The starting design is a helical minibinder of 87 residues, set against ribosome-binding factor A from Clostridia.

Target sequence: MKEKREKRLEKEFRKNIYELLTSKIKNPYITEMFAITAVTVTSDLETADVYVSVFSGSEEAKQRTFEAIASSAGEVRTLLSREMRIRTVPKLNFKKDESFAYGAKIDKIIDGFTYGEHNDDN

Starting binder sequence: SKLLKKAEELRDKVVELAKKEPFSPEAMKAVRELLENFKEVAKTDPGFIEFLREFNSIAKKEKNPKVREFLFEVVLLLINVAEIYAQ

Co-folded model of the target and the binder:
Amino acid sequence: MKEKREKRLEKEFRKNIYELLTSKIKNPYITEMFAITAVTVTSDLETADVYVSVFSGSEEAKQRTFEAIASSAGEVRTLLSREMRIRTVPKLNFKKDESFAYGAKIDKIIDGFTYGEHNDDN
Amino acid sequence: SKLLKKAEELRDKVVELAKKEPFSPEAMKAVRELLENFKEVAKTDPGFIEFLREFNSIAKKEKNPKVREFLFEVVLLLINVAEIYAQ
């Protein structure tokens, strides 16, 4: 039973974490494309599980890329604090997305888009 | 829009190449081209939402599980791009 504010924060973390990993983190072992598929945060903001799906036909390259992403957790956390201007950023725990990407699960994610709408959650 | 029509053409190319061989160099190049084009679509055309639904529908209909999984992963990549660039 997550509050509306927590769900919005998780969406913001997903967006910002992806952007930081693709534009600011300079790790040569992040060689494969990837998606951040979900972020789940405890209500006290102590930890966040960040689910990653690495896109590659090579299991070795997938593992290498995942490990490089996970090893960047501290740097990502520091950059999140700056980008989001929040003093308490949860500890990031990167996890492989082990679930199959179901068509229906993806449809639900797509249903979350609202073009042109800006929600202020105060 | 012209950008959305180009994205549809690139999607069809990705699907065609994936049916031959998922993760081939040609398929991967097409995916990268689609992602670059989709950044601009997401910024400017609300049709990006229906584009995502249509792509997911194509993926769901694919009978070969290796091809289907590849296409679902491409849709996930596109979703992350949309989250960054959509207004």
């Amino acid at each position: 039973m997550k509050e509306k504010r927590e769900k919005r924060l998780e969406k913001e973390f997903r967006k910002n974490i992806y952007e930081l990993l693709t534009s600011k983190i300079k790790n040569p072992y992040i060689t494969e494309m990837f998606a951040i598929t979900a972020v789940t945060v405890t209500s006290d903001l102590e930890t966040a599980d960040v689910y990653v799906s690495v896109f590659s036909g090579s299991e070795e390259a997938k593992q290498r890329t995942f490990e490089a992403i996970a090893s960047s957790a501290g740097e990502v956390r520091t950059l999140l604090s700056r980008e989001m201007r929040i003093r308490t950023v949860p500890k990031l725990n990167f996890k492989k997305d082990e679930s199959f990407a179901y068509g229906a699960k993806i449809d639900k994610i797509i249903d979350g888009f609202t073009y042109g709408e800006h929600n202020d959650d105060n | 829009s012209k950008l959305l029509k180009k994205a549809e053409e690139l999607r069809d190319k990705v699907v065609e190449l994936a049916k031959k061989e998922p993760f081939s160099p040609e398929a991967m190049k097409a995916v990268r081209e689609l992602l670059e084009n989709f950044k601009e679509v997401a910024k400017t055309d609300p049709g990006f939402i229906e584009f995502l639904r249509e792509f997911n529908s194509i993926a769901k209909k694919e009978k070969n599980p290796k091809v289907r999984e590849f296409l679902f992963e491409v849709v996930l990549l596109l979703i992350n791009v949309a989250e960054i660039y959509a207004q």

Binder helix 4 runs through the middle of the site, touching the target's strands at Phe34 to Thr37 and its loop residue Phe55, and ending near target Arg14 and Tyr18. Binder helix 3 lies along the target's C-terminal region, from Gly103 to Tyr115. On the other flank, binder helix 2 and the preceding loop meet target Met33 and the target loop from Phe55 to Gly57.

All structures here are computed, and every effect on binding is a prediction drawn from them, not a measurement. Each round mutates the incumbent, meaning the best design so far. Residues belong to the binder unless assigned to the target.

## Round 1: V75I

Val75, in helix 4, rests against target Ile106. When V75I is applied, binding should persist essentially unchanged, and the starting design remains the incumbent. Ile75 meets the same partner, while Leu52 loses contact with target Phe113. The added methyl group appears to find nothing new to cover.

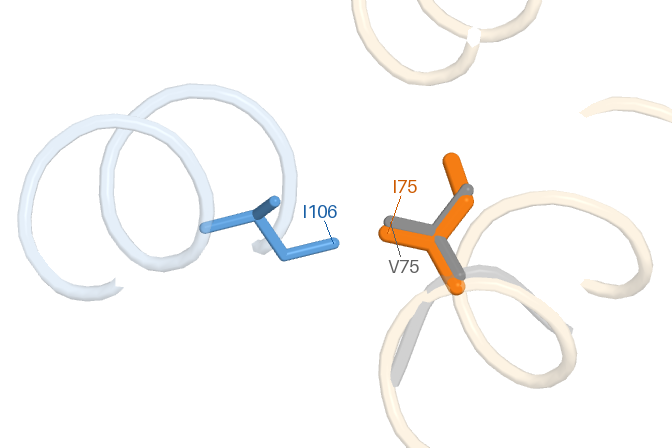
V75I beside target Ile106, with the old side chain in gray, the new one in orange and the target in blue. Dashes in these pictures mark polar contacts in a single prediction; the description keeps to bonds found in a majority of the models.

## Round 2: L77G

Leu77, in helix 4, sits among target Met33, Phe34 and Phe55. With the incumbent as the baseline, L77G sharply lowers predicted affinity and is discarded. Gly77 only grazes target Ala35, although Met28 and Val31 now reach target Met33. Removing the side chain probably leaves a hydrophobic patch unfilled, and glycine may also destabilize the helix.

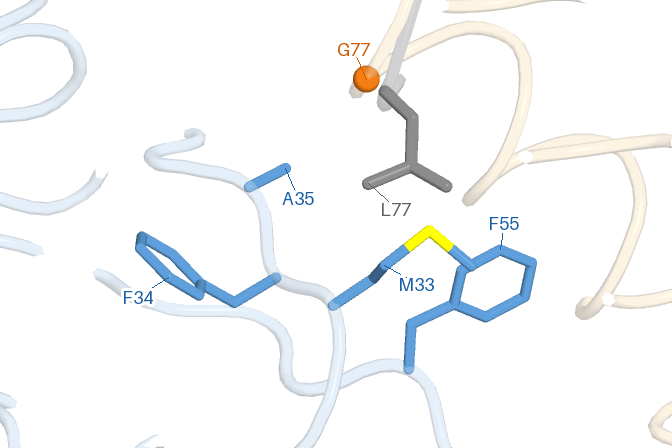
L77G with target Met33, Phe34, Ala35 and Phe55.

## Round 3: E69D

Glu69, in helix 4, has no persistent contact with the target. Modeling suggests that, upon E69D, the binder retains its affinity, so the incumbent stands. Asp69 just brushes target Phe100. Shortening an acidic side chain at the rim of the interface seems to matter little.

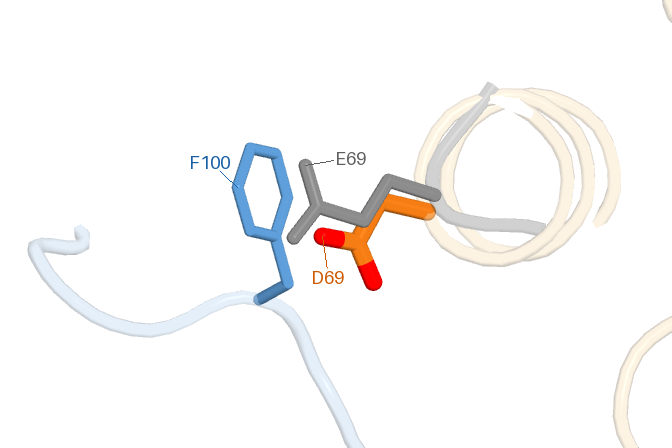
E69D with target Phe100.

## Round 4: R32K

Arg32, in helix 2, lies against target Met33. The prediction for R32K is a neutral change, and it is not carried forward. Lys32 keeps that contact, and Ile49 picks up target Thr114. Both basic side chains have long aliphatic stems, which presumably serve equally well against methionine.

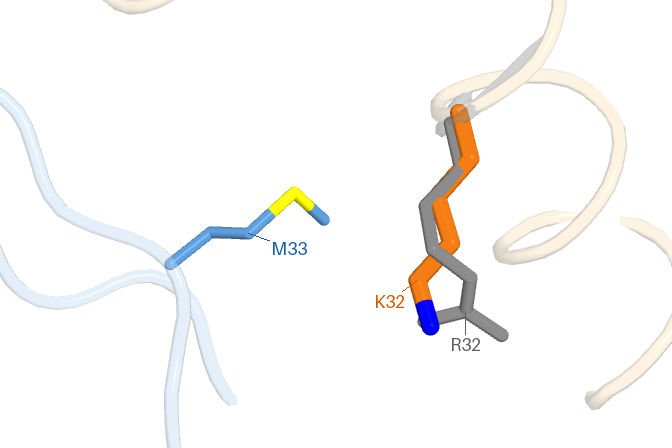
R32K with target Met33.

## Round 5: F23Q

Phe23, in the loop before helix 2, covers target Phe55, Ser56 and Gly57. With F23Q applied, binding should stay about the same, leaving the incumbent in place.

Gln23 exchanges this packing for a hydrogen bond to target Lys62, and Glu73 gains one to target Ser53. Val31 and Val74 lose target Phe55, and Val31 replaces Leu77 against target Met33. The new polar contacts may offset the lost packing.

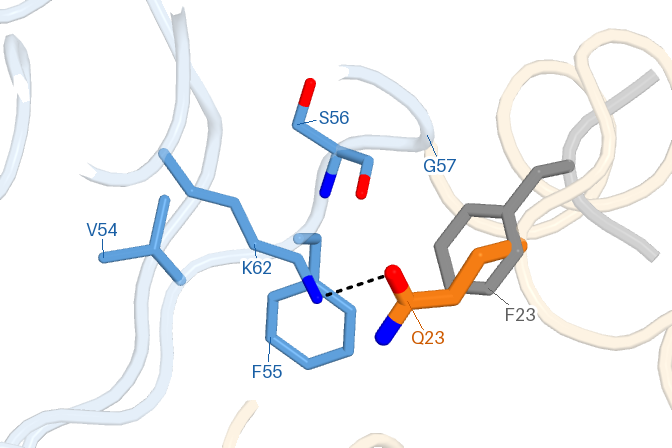
F23Q with target Phe55, Ser56, Gly57 and Lys62.

## Round 6: I49V

Ile49, in helix 3, contacts target Phe113. Relative to the incumbent, I49V keeps computed affinity at baseline and is not adopted. The shorter Val49 only skims target Ile110, Phe113 and Thr114. Phe48 and other residues also meet target Phe113 in the incumbent, which may make this contact dispensable.

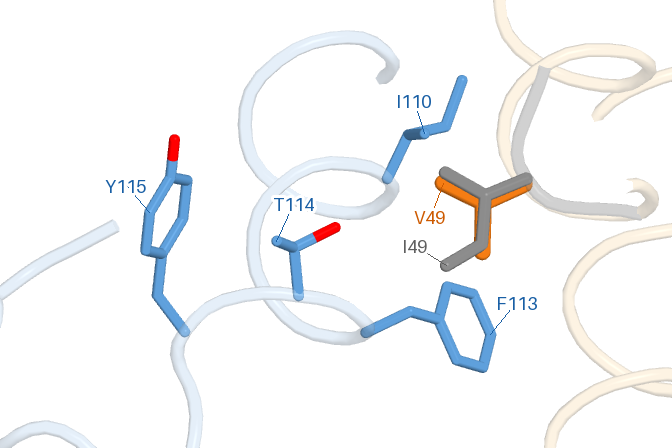
I49V with target Ile110, Phe113, Thr114 and Tyr115.

## Round 7: L76F

Leu76, in helix 4, lies between target Thr37 and Ile106. Modeling suggests that, upon L76F, the binder gains affinity, and this variant becomes the incumbent.

Phe76 keeps those partners and extends to target Tyr102, Lys105 and Ile109, while Ile79 gains target Ile106. The larger ring probably fills space between the target's strand and its C-terminal helix that leucine leaves open.

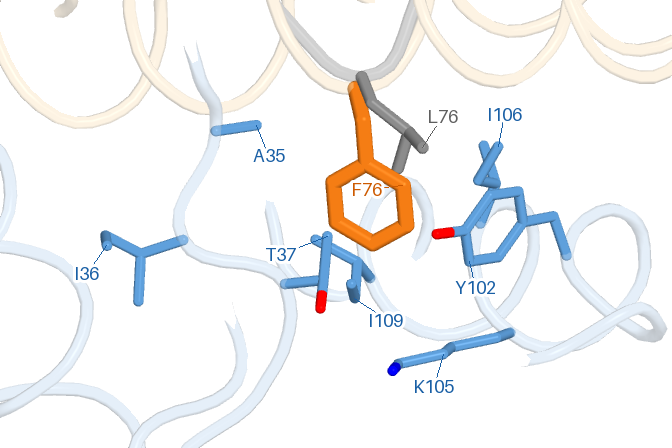
L76F with target Thr37, Tyr102, Lys105, Ile106 and Ile109.

## Round 8: L77A

Leu77, now next to Phe76, contacts target Met33, Phe34 and Phe55. The prediction for L77A is a large setback, so leucine stays.

Ala77 reaches only target Phe55, which in turn loses contact with the binder's Val31, Phe70 and Val74. Val31 meets target Met33 instead. Because alanine favors helices yet fares poorly, as glycine does, lost hydrophobic bulk is the likelier explanation for both results.

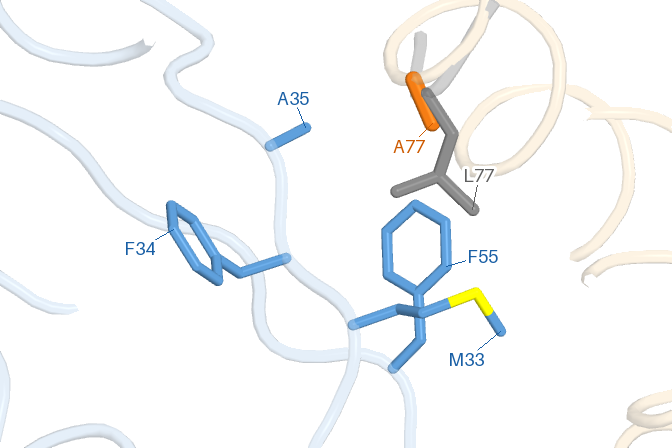
L77A with target Met33, Phe34, Ala35 and Phe55.

## Round 9: E83Q

Glu83, near the end of helix 4, forms a salt bridge with target Arg14 and touches target Phe113. When E83Q is applied, binding should strengthen greatly, and L76F+E83Q becomes the incumbent.

Gln83 hydrogen-bonds to target Arg14 and lies along it, while keeping target Phe113. Farther away, Val31 and Leu35 gain target Met33, and Arg32 bonds to the backbone of target Thr31. Leu52 loses target Phe113, and Phe76 loses target Tyr102 and Lys105. A neutral amide may be cheaper to bury beside an aromatic ring than a carboxylate, and the closer fit of helix 2 could also contribute.

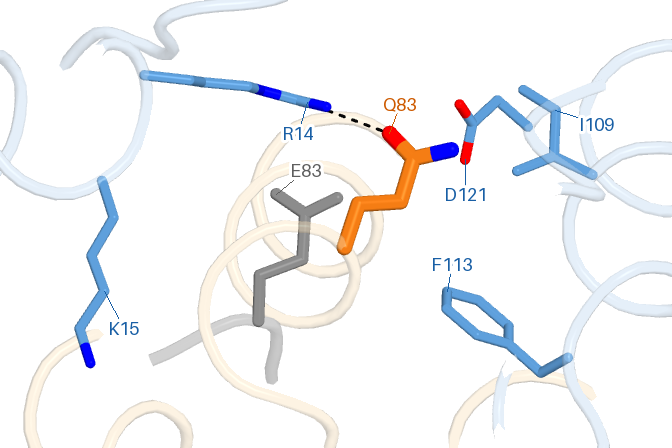
E83Q with target Arg14, Lys15, Ile109 and Phe113.

## Round 10: N80E

In the incumbent, Asn80 of helix 4 hydrogen-bonds to target Arg14 and rests on target Ala35 and Thr37. Against this baseline, N80E greatly lowers predicted affinity and is dropped.

Glu80 forms a salt bridge with target Arg14 and touches target Tyr18 and Ala35. Lys39 loses its hydrogen bond and packing with target Tyr18, and Phe76 loses target Ala101. The longer, charged side chain probably fits poorly against the strand, despite the ion pair.

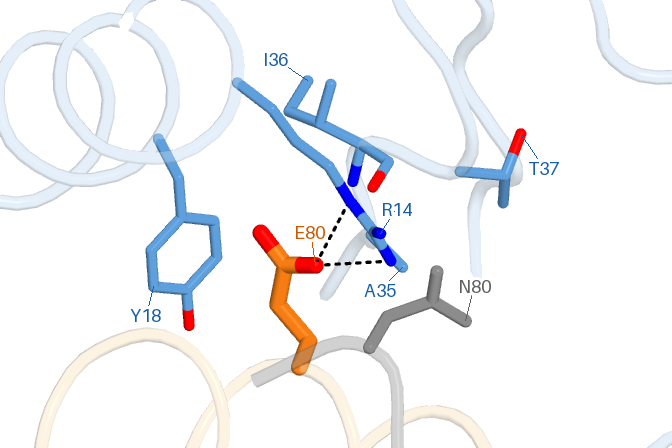
N80E with target Arg14, Tyr18, Ala35, Ile36 and Thr37.

## Round 11: F23E

Phe23 still lies over target Phe55, Ser56 and Gly57. Modeling suggests that, upon F23E, the binder suffers a large loss of affinity, and the incumbent is kept.

Glu23 touches target Ser56 and forms a salt bridge with target Lys62. Although helix 4 gains contacts, helix 2 loses some with target Thr31, Met33 and Phe55. Since the similarly sized glutamine is tolerated, the charge is a likelier cause than loss of the ring alone, though that comparison involves an earlier incumbent.

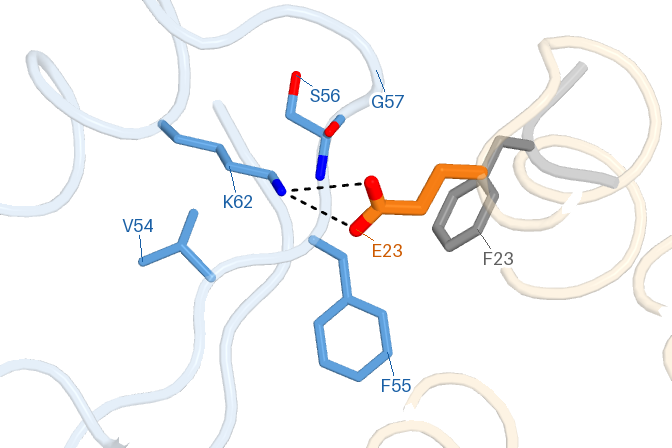
F23E with target Phe55, Ser56, Gly57 and Lys62.

## Round 12: F48Y

Phe48, in helix 3, leans on target Phe113. In the models, F48Y amounts to a neutral change and is not retained. Tyr48 preserves the contact, and Leu52 and Ile79 now also reach target Phe113. The ring seems to do the same job with or without a hydroxyl group.

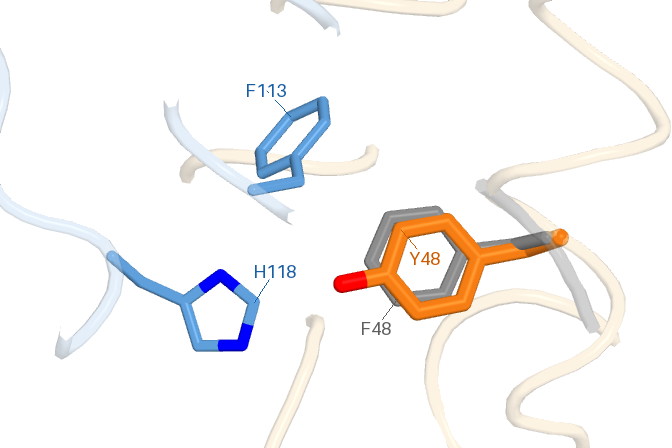
F48Y with target Phe113 and His118.

## Round 13: R32A

Arg32 now hydrogen-bonds to the backbone of target Thr31 as well as touching target Met33. When R32A is applied, binding should hold roughly steady, and the incumbent stands. Ala32 gives up the hydrogen bond but still meets target Met33, which suggests that the bond contributes little.

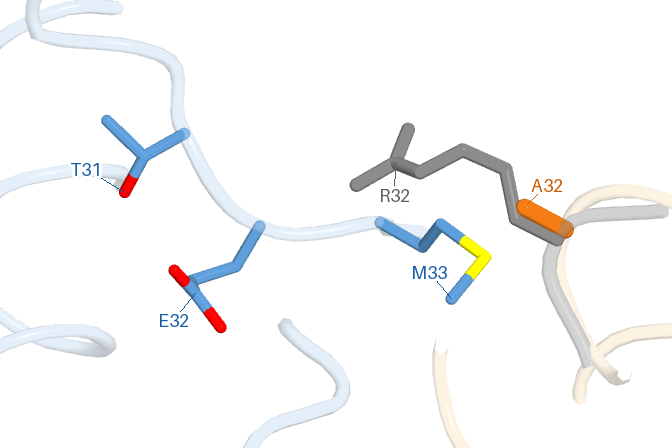
R32A with target Thr31, Glu32 and Met33.

## Round 14: F23Y

The Phe23 ring spans the target loop from Phe55 to Gly57. Compared with the incumbent, F23Y keeps expected affinity at baseline and is not adopted. Tyr23 covers the same residues, although Lys39 loses its hydrogen bond to target Tyr18. The loop apparently accepts either aromatic ring.

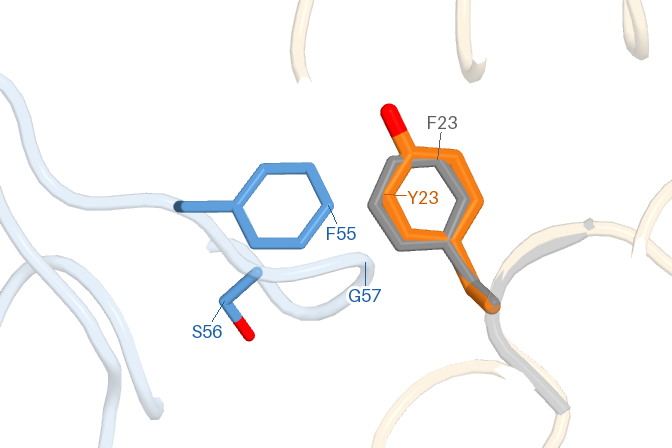
F23Y with target Phe55, Ser56 and Gly57.

## Round 15: R53L

Arg53, in helix 3, lies on target Ile110 and forms a salt bridge with target Asp111. Modeling suggests that, upon R53L, the binder retains its affinity, so the incumbent is unchanged. Leu53 keeps only the nonpolar contact. The salt bridge may be worth little because water competes for both charges.

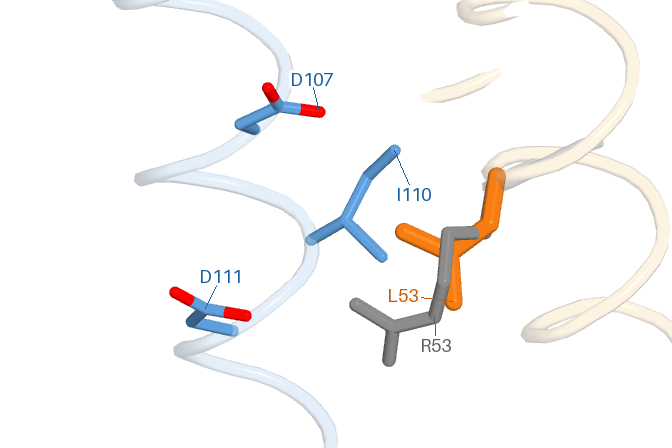
R53L with target Asp107, Ile110 and Asp111.

## Round 16: I84L

Ile84, near the end of helix 4, fits against target Arg14, Lys15 and Tyr18. The computed result for I84L is a setback, and isoleucine stays.

Leu84 meets target Tyr18 and Glu19 in a shifted pose. Leu52 and Phe76 gain contacts in the target's C-terminal region, but helix 2 loses hydrogen bonds to target Tyr18 and Thr31, and Val31 leaves target Met33. The β-branched shape of isoleucine may help seat the binder in a way its isomer cannot.

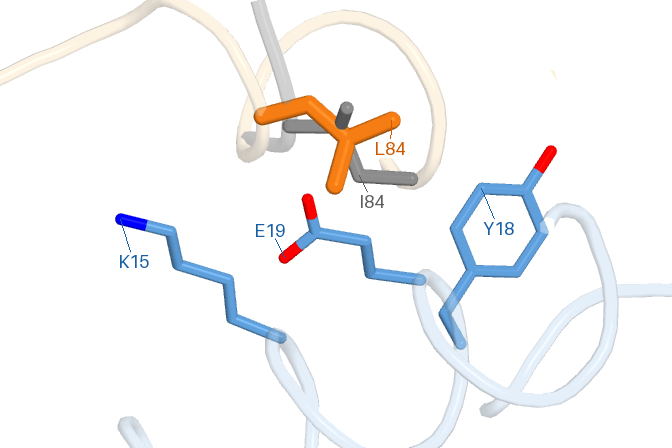
I84L with target Lys15, Tyr18 and Glu19, the old binder superposed on the new pose.

## Round 17: N80D

Asn80 sits on target Ala35 and Thr37 and hydrogen-bonds to target Arg14. With N80D applied, binding should weaken, and the mutation is discarded.

Asp80 keeps that packing and forms a salt bridge with target Arg14, but Phe76 loses target Thr37 and Leu77 loses target Phe34. Aspartate is close to asparagine in size, so the cost of burying a charge plausibly underlies both acidic results here, with glutamate's length perhaps adding to the penalty.

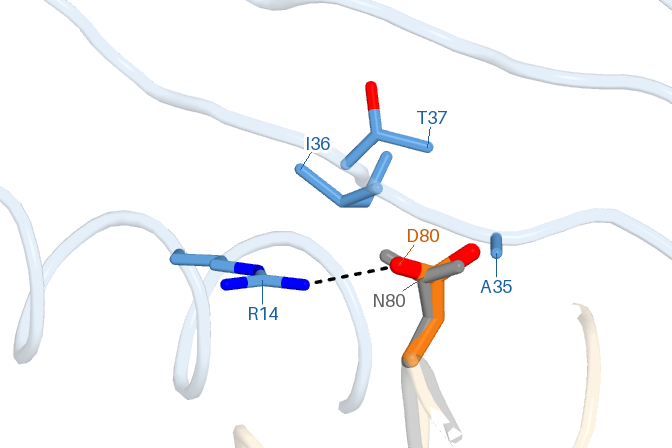
N80D with target Arg14, Ala35, Ile36 and Thr37.

## Round 18: R32L

Arg32 contacts target Met33 and bonds to the backbone of target Thr31. With the incumbent as the baseline, R32L lowers predicted affinity and is not kept. Leu32 retains the packing and loses the hydrogen bond, just as the tolerated alanine does, so the contacts do not explain the decline.

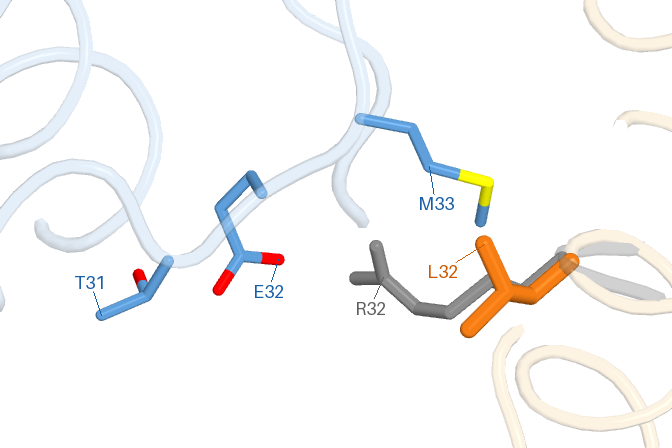
R32L with target Thr31, Glu32 and Met33.

## Round 19: F72H

Phe72, in helix 4, lies across target Ala101, Tyr102, Gly103 and Ile106. Modeling suggests that, upon F72H, the binder keeps about the same affinity, and the incumbent stands. His72 holds all of these except target Ala101. A smaller, more polar ring appears able to cover much the same surface.

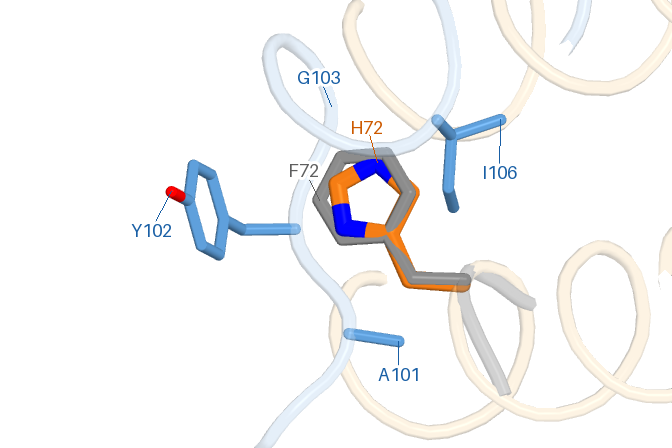
F72H with target Ala101, Tyr102, Gly103 and Ile106.

## The final design and the target's preferences

The best design is L76F+E83Q. It is predicted to bind far better than the starting design, and its interface is modeled with confidence.

Final binder sequence: SKLLKKAEELRDKVVELAKKEPFSPEAMKAVRELLENFKEVAKTDPGFIEFLREFNSIAKKEKNPKVREFLFEVVFLLINVAQIYAQ

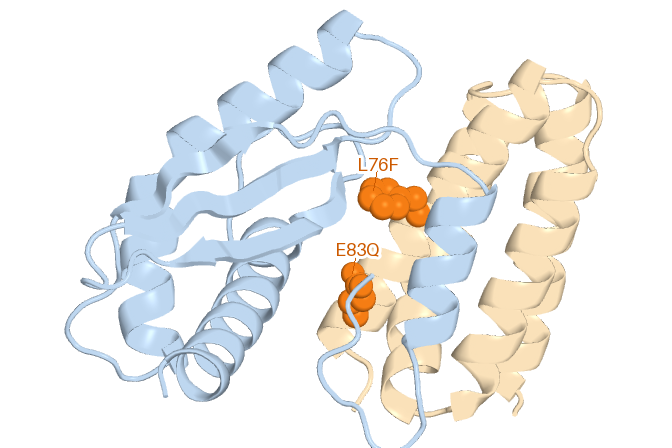
The whole final complex, with the target in pale blue, the binder in pale orange and the L76F+E83Q side chains as orange spheres.

The predictions favor an interface carried by helix 4. Position 77 needs hydrophobic bulk, such as leucine, against target Met33, Phe34 and Phe55. Position 76 does better with phenylalanine than leucine, although the ring's partners vary between models and are target Thr37 and Ala101 in the final one. Near target Arg14, the neutral amides Asn80 and Gln83 are favored, along with isoleucine at position 84.

Other positions are more forgiving. Individual mutations at 48, 49, 53, 69, 72 and 75 leave predicted affinity about level, and position 23 accepts phenylalanine, tyrosine or, in the starting design, glutamine. Asn56 and Lys60 make polar contacts with target Asp107, but their importance is untested.

The predictions argue against glycine or alanine at position 77, leucine at 32 or 84, and acidic side chains at 23, 80 or 83. Each acid modeled at those three positions forms a salt bridge with the target, yet is predicted to bind less well than an uncharged alternative.